# Side-chain chemistry of a minibinder for a Saccharothrix secreted protein

The site on this secreted protein from Saccharothrix posed a mixed chemical problem. It offered a β-strand with backbone groups available for hydrogen bonding, and nonpolar side chains interspersed with charged ones. A binder had to cover the nonpolar surface without depriving polar groups of partners.

Target sequence, possibly a single domain of the protein: MPPVDAECYVCSSASGERLHLWLKALPGGGVWAWLAESALPAVEFTREESDRLLTLWADLRRMLHAGESSDQLRCVVVTEVDSRQRTVLVYGLQEGFITYWRVGEPRDPVLLDLNAMDELIEAWTDVRT

Starting minibinder, 63 residues: MDEELREVIEALREAAKLLRRRRGSSSDLRVEVIIMSADGSDKYYLVTFSDGKVRVRKRRRRR

The two are predicted to dock like this:
Amino acid sequence: MPPVDAECYVCSSASGERLHLWLKALPGGGVWAWLAESALPAVEFTREESDRLLTLWADLRRMLHAGESSDQLRCVVVTEVDSRQRTVLVYGLQEGFITYWRVGEPRDPVLLDLNAMDELIEAWTDVRT
Amino acid sequence: MDEELREVIEALREAAKLLRRRRGSSSDLRVEVIIMSADGSDKYYLVTFSDGKVRVRKRRRRR
Repeated sequence: MPPVDAECYVCSSASGERLHLWLKALPGGGVWAWLAESALPAVEFTREESDRLLTLWADLRRMLHAGESSDQLRCVVVTEVDSRQRTVLVYGLQEGFITYWRVGEPRDPVLLDLNAMDELIEAWTDVRT
Repeated sequence: MDEELREVIEALREAAKLLRRRRGSSSDLRVEVIIMSADGSDKYYLVTFSDGKVRVRKRRRRR
């Protein structure tokens, strides 16, 4: 069940499944994020971590807009302070789209074209304001 | 090897198999790993998966 005060960003998996990313503001500018279709628990990002994610996404979006692709994946590891849970996020850049996958997830990554990346960045930014 | 990175590499091993399937199996899989720290002292690594082997190279912070 999504929390009452969370906002939903709708996106698609690589197989075309409709996905629901729920976002909630945390004190101090952090972000709570939960993918409803995931068996994995929500992740809490500090303000600093969420800023660094936005920087990564802006970089990937710029490369996507330029028509670039890459054989090199990017993996971001975030460790929650209280729970010590480790979140491992993997991003790929292919011609026309970015793939996003959280390690431990069912095996169908999120698929983001340029418009979807813009919407994600906007949603993430809006939650933090 | 940093224990934190070792755990990440173990987690990535299964993911790498799946992701290589989508990209074809003939090339090395290179992963830039960024281990974020709450204090901003991020650690950067380049991890290469090739033919059952894993190579790790520590990277300096990007500028």

All structures and outcomes described here were predicted computationally, and none was checked by experiment. Each mutant was made from, and compared with, the best design so far, called the baseline. Target residues are labelled as such; all others belong to the binder.

## 1. S26D, R30D and S37R

This mutant ranked about level with the starting design. In the first strand, D30 kept the backbone hydrogen bond to target L73 and added contact with target Q72. R37 lost the backbone hydrogen bond that S37 had made to target R52, and M36 left target V78. Position 26 had no lasting contact in either form.

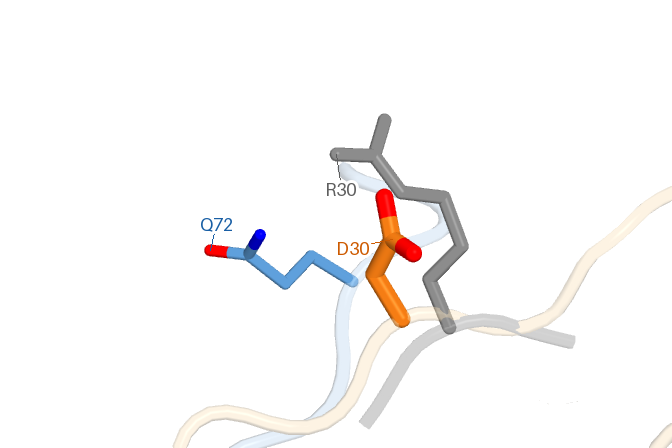
R30D beside target Q72, with the old side chain gray, the new one orange and the target in blue. Throughout, dashed lines are the polar contacts of just the one model drawn; the description keeps to bonds found in a majority of the models.

## 2. E7R and R22Q

The predicted effect was negative. E7, in the first helix, had formed a salt bridge with target R86, whereas R7 put a positive charge beside it. Repulsion was a plausible cause, although the changes were not separated. New contacts, including Q22 with target P109 and L18 with target W101, did not compensate.

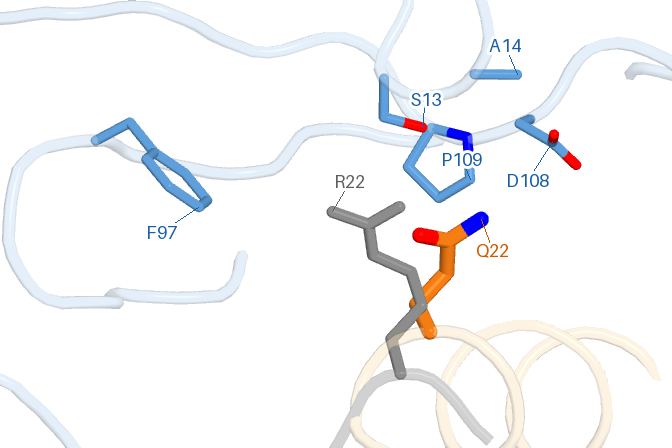
R22Q with target S13, A14, F97, D108 and P109.

## 3. R22W, R30Y and R62Q

The ranking was essentially unchanged. Unlike the arginine it replaced, W22 spread from the helix across target Q94, T99, D108, P109 and L111. Y30 met target Q72, and Q62 removed a positive loop charge near target R74, while L29 lost contact with target L73. Broader contact thus brought no net advantage.

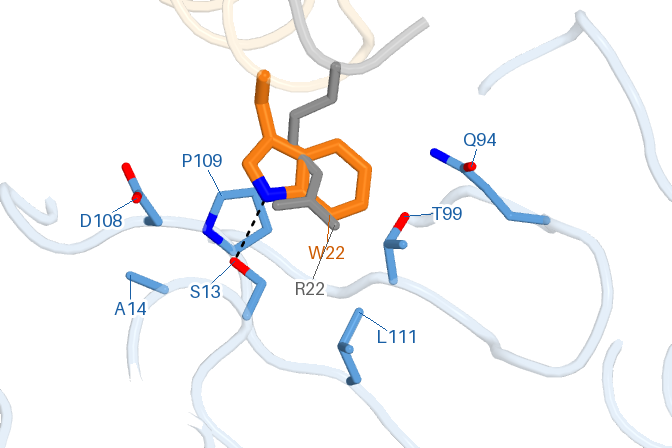
R22W among target residues including Q94, T99, D108, P109 and L111.

## 4. R30L and E32N

These changes had a neutral predicted effect. L30 rested against target Q72, and N32 hydrogen-bonded to the same residue. Both preserved the pairing with the target strand at L73 and C75, which relied on backbone atoms and probably explained the tolerance.

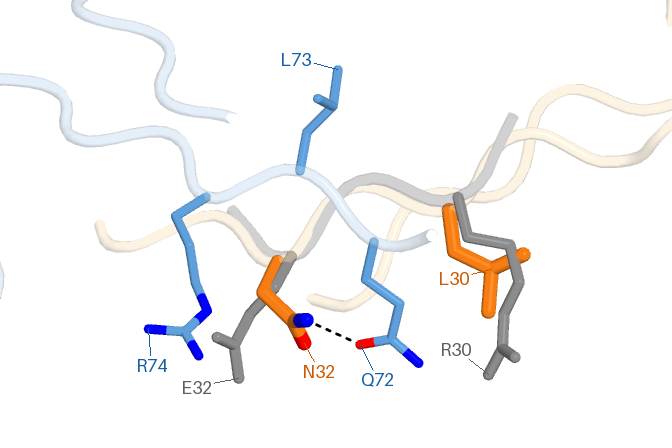
E32N and R30L opposite target Q72, L73 and R74.

## 5. L19W and I34W

This mutant was expected to be a stronger binder and became the baseline. On the helix, W19 retained the leucine's contact with target L73 and also reached target P109. On the strand, W34 kept its backbone bonds to target C75 and V77 while adding contact with target R52. E32 also gained a hydrogen bond to target Q72. A broad indole ring can lie favorably against either proline or arginine, so either tryptophan could have contributed.

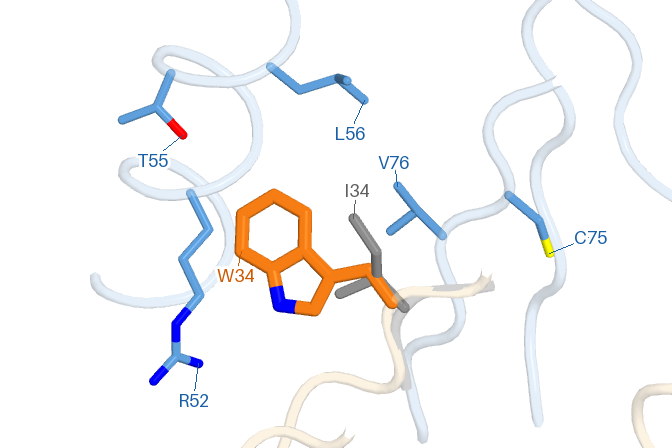
I34W with target R52, T55, L56, C75 and V76.

## 6. E7P and E32K

The mutant ranked alongside the new baseline. P7 touched target R86 but could not form the salt bridge, and K32 replaced the salt bridge to target R74 with a pairing of like charges. The backbone bonds at position 32 persisted, and D42 gained packing against target R52. Neither lost salt bridge appeared indispensable.

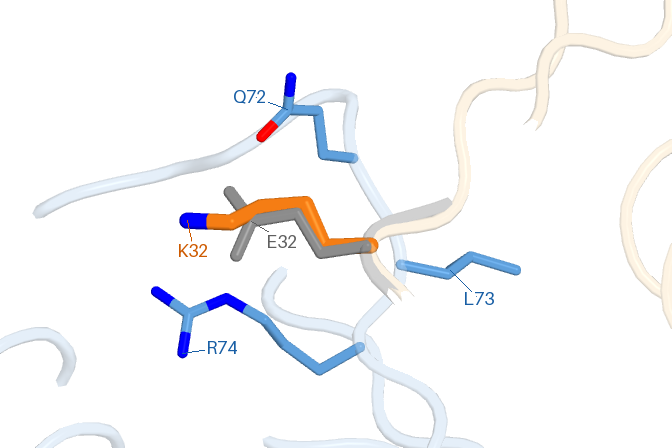
E32K facing target Q72, L73 and R74.

## 7. W19T and V33Y

The predicted effect was strongly negative. W19 had lain against target L73 and P109, and V33 against target C75, but the mutant could not be placed reliably on the target, leaving its contacts unknown. Threonine may have covered too little surface, or tyrosine may have crowded the paired strands.

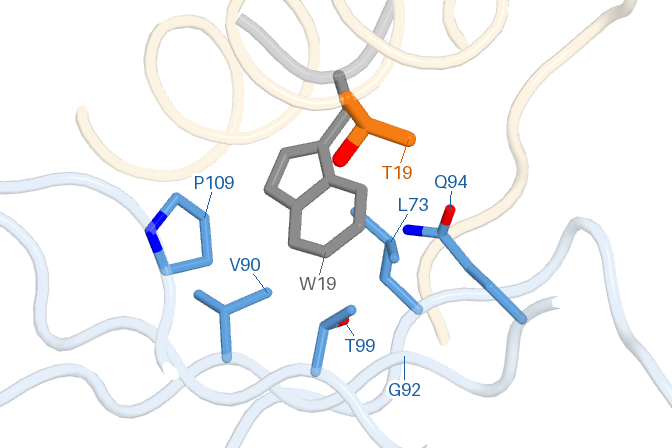
W19T with target L73, V90, G92, Q94, T99 and P109.

## 8. E7K and R22Q

This pair ranked worse than the baseline. K7 brought a positive charge against target R86, Q22 lost a marginal contact with target T99, and M36 left target V78. The resemblance to mutant 2 supported repulsion at position 7, although both mutants also carried R22Q, which could not be excluded as a cause.

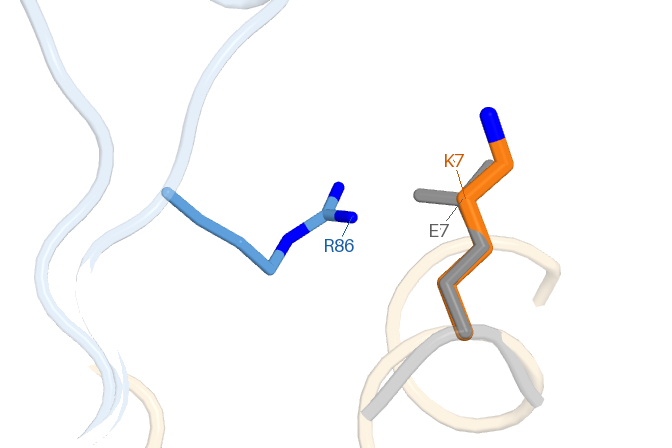
E7K next to target R86.

## 9. A15S and E32G

Predicted binding remained about the same. S15, on the helix, added a hydrogen bond to its contact with target W101. G32 gave up the side-chain interactions with target Q72 and R74 but maintained the strand pairing, while R30 gained a salt bridge to target D71. Position 32 again seemed to contribute mainly through its backbone.

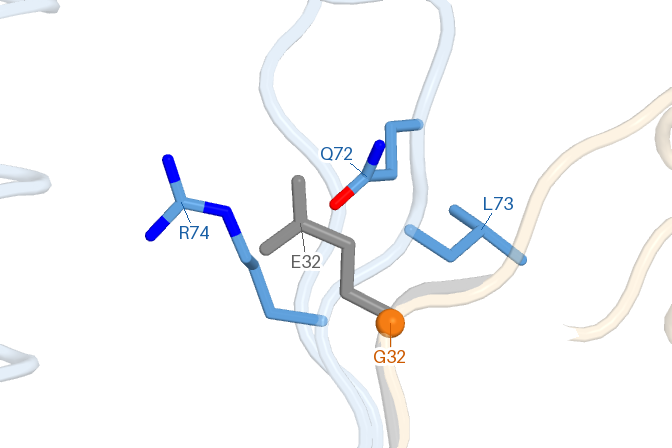
E32G across from target Q72, L73 and R74.

## 10. A11D, M36S and T48V

A much weaker binder was expected from these changes. M36, in the loop after the first strand, had nestled among target E49, R52, L53, V76 and V78. S36 reached only target E49 and R52 and lost the backbone bond to target V77; neighboring S37 also lost its bond to target R52. D11 formed a salt bridge with target R86, and position 48 stayed off the interface. Removal of the long, nonpolar methionine was the likeliest explanation, though it was not tested alone.

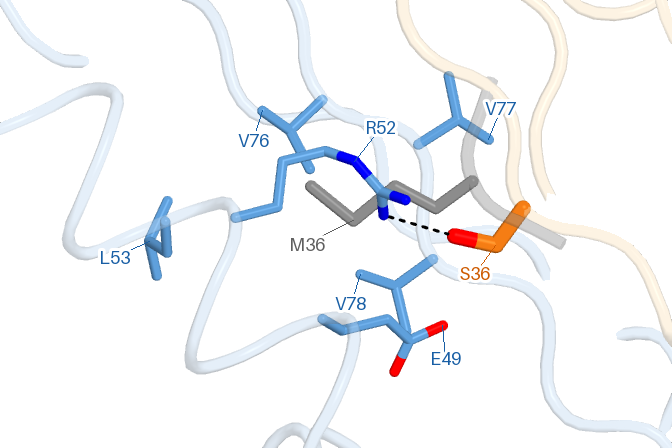
M36S amid target E49, R52, L53, V76, V77 and V78.

## 11. E7L, R30K and D42T

This combination ranked far worse. K30 behaved like the arginine before it, but L7 lost the salt bridge to target R86, and loop residue T42 lost the one to target R52. Nearby, S37 no longer bonded to target R52 and M36 left target L53, although W34 gained contacts. Because mutant 6 had tolerated losing E7, disruption around D42 seemed the more probable cause.

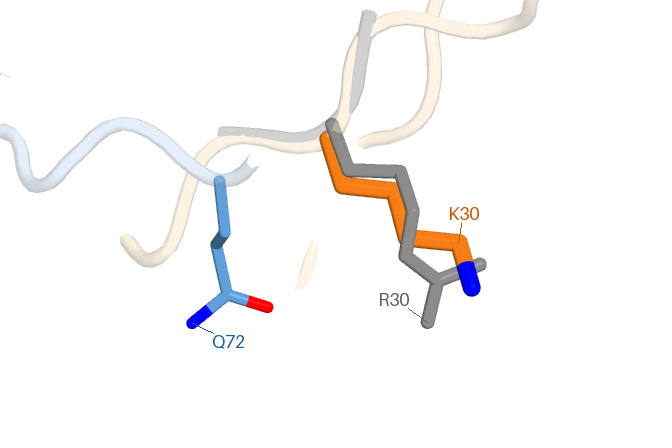
R30K alongside target Q72.

## 12. R22K and R63E

No appreciable effect was predicted. R22 had only grazed target T99, and K22 made no persistent contact. The charge reversal at the binder's C-terminus likewise involved a residue with no regular partner on the target.

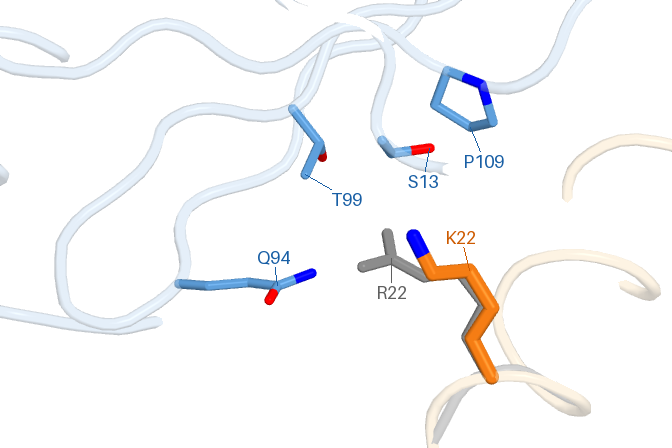
R22K with target S13, Q94, T99 and P109.

## 13. A11D and L29V

The predicted effect was positive, and both changes were carried forward. A11 had only brushed target V88 and V103, whereas D11 made steady contact with the latter. V29, on the strand, preserved the leucine's contact with target L73. An acid near target R86 may have been favorable, but no salt bridge from D11 appeared here, and the contacts did not clearly explain the gain. The result also suggested that A11D had not driven the decline of mutant 10.

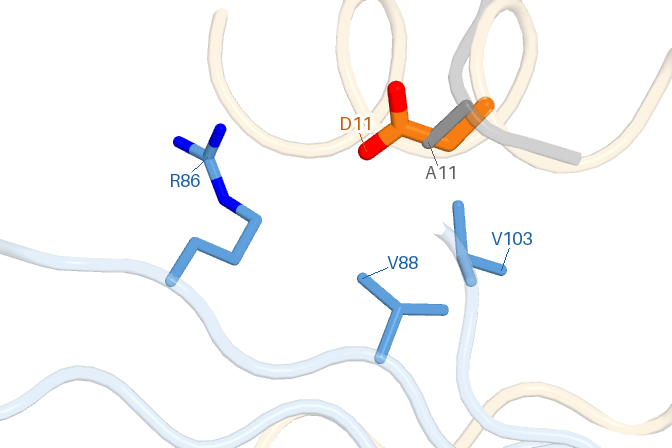
A11D near target R86, V88 and V103.

## 14. D11E and E32D

This mutant roughly matched the updated baseline. The longer E11 exchanged contact with target V103 for a salt bridge to target R86. The shorter D32 lost the salt bridge to target R74 but kept its backbone bonds and its hydrogen bond to target Q72. These effects may have been small or may have cancelled.

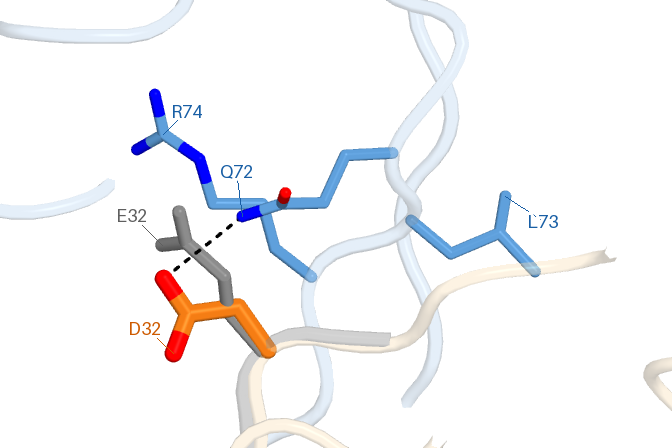
E32D beside target Q72, L73 and R74.

## 15. E7S, D11E and L46S

Together these changes left the ranking about where it was. S7 hydrogen-bonded to target R86, while E11 left target V103 and took over the salt bridge, suggesting that the acid could be supplied from either of these helical turns. In the second strand, S46 lost only a glancing contact with target Q72.

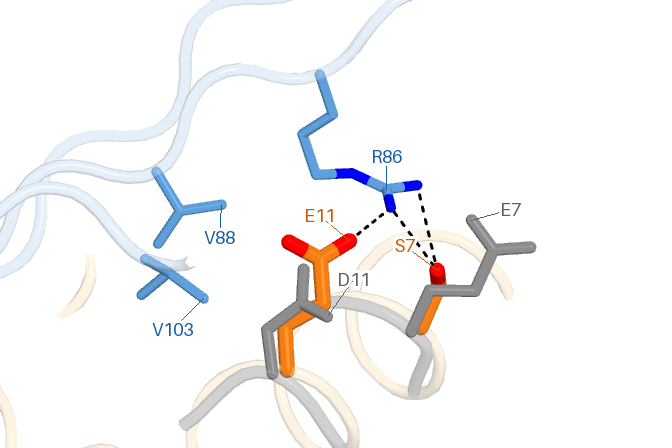
D11E and E7S with target R86, V88 and V103.

## 16. A15V, L18Q and R22M

This mutant ranked better and replaced the baseline. All three helix changes converged on target W101. V15 lay against it and target V90, where the baseline's alanine had made no stable contact. Q18 traded the leucine's packing on target W101 and P109 for a hydrogen bond to that tryptophan. M22 gave up a hydrogen bond to target S13 and covered target T99, W101 and P109, while W19 withdrew from target T99. Closer enclosure of the target's indole plausibly helped, but no single change could be credited.

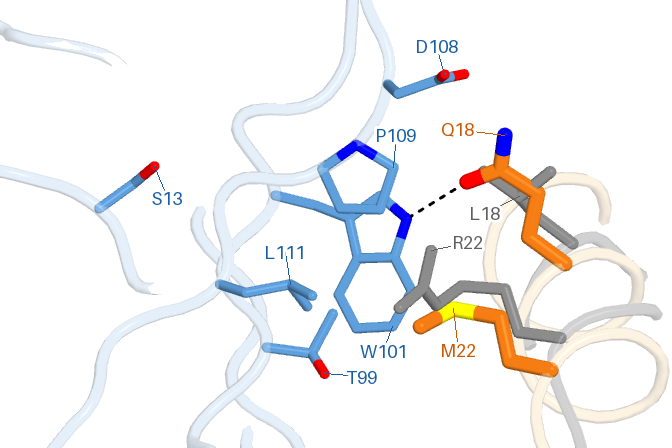
R22M and L18Q with target S13, T99, W101, D108, P109 and L111.

## 17. Q18R, I35S and R62E

The mutant was expected to be a weaker binder. R18 lost the hydrogen bond to target W101 and only skimmed the surface. S35 scarcely reached target V77, which the isoleucine had covered, and V29 lost contact with target L73. Position 62 remained unengaged, so the changes at 18 and 35 were the more likely causes.

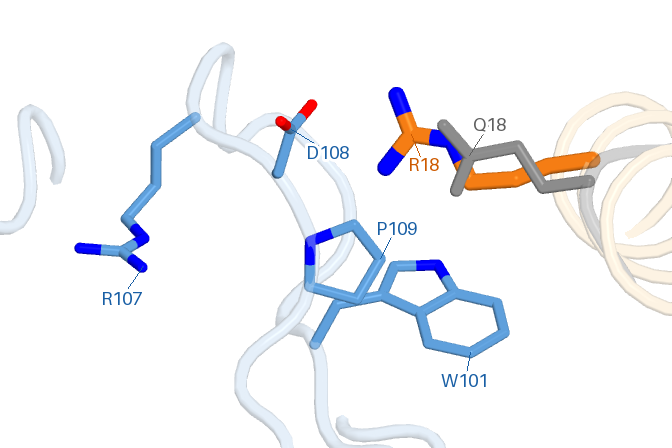
Q18R near target W101, R107, D108 and P109.

## The resulting design and the preferences of the site

Mutant 16 was the best design overall. Carrying A11D, A15V, L18Q, L19W, R22M, L29V and I34W, it ranked far better than the start, and its interface was predicted with confidence.

Final sequence: MDEELREVIEDLREVAKQWRRMRGSSSDVRVEVWIMSADGSDKYYLVTFSDGKVRVRKRRRRR

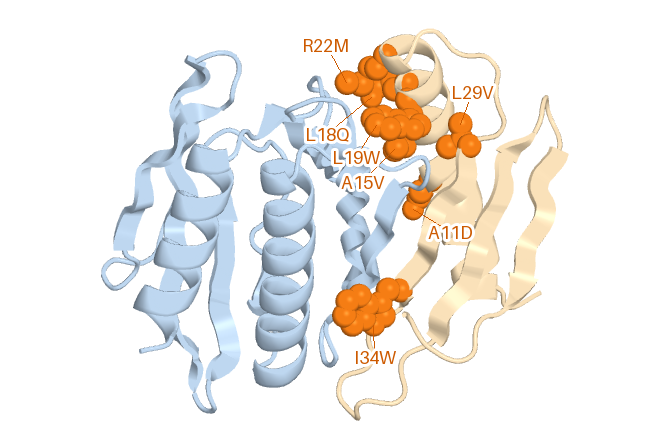
The final complex, with the target pale blue, the binder pale orange and side chains that differ from the start as orange spheres.

The predictions favored a binder whose residues 30 to 36 paired through the backbone with target L73, C75 and V77. Side chains at 30 and 32 could vary widely, whereas aliphatic residues at 29, 31, 33 and 35 covered the target strand. Beside them, an aromatic residue at 34, a long nonpolar one at 36 and an acid at 42 gathered around target R52.

On the helix, the favored arrangement set nonpolar V8 and L12 against the same target strand, and surrounded target W101 with compact V15, hydrogen-bonding Q18, aromatic W19 and flexible M22. Acids at 7 or 11 suited the neighborhood of target R86.

Since every mutant combined changes, the features to avoid remained inferences. The predictions disfavored designs with a positive charge at 7, small polar residues at 19, 35 or 36, arginine at 18, a bulky ring at 33, or no acid at 42.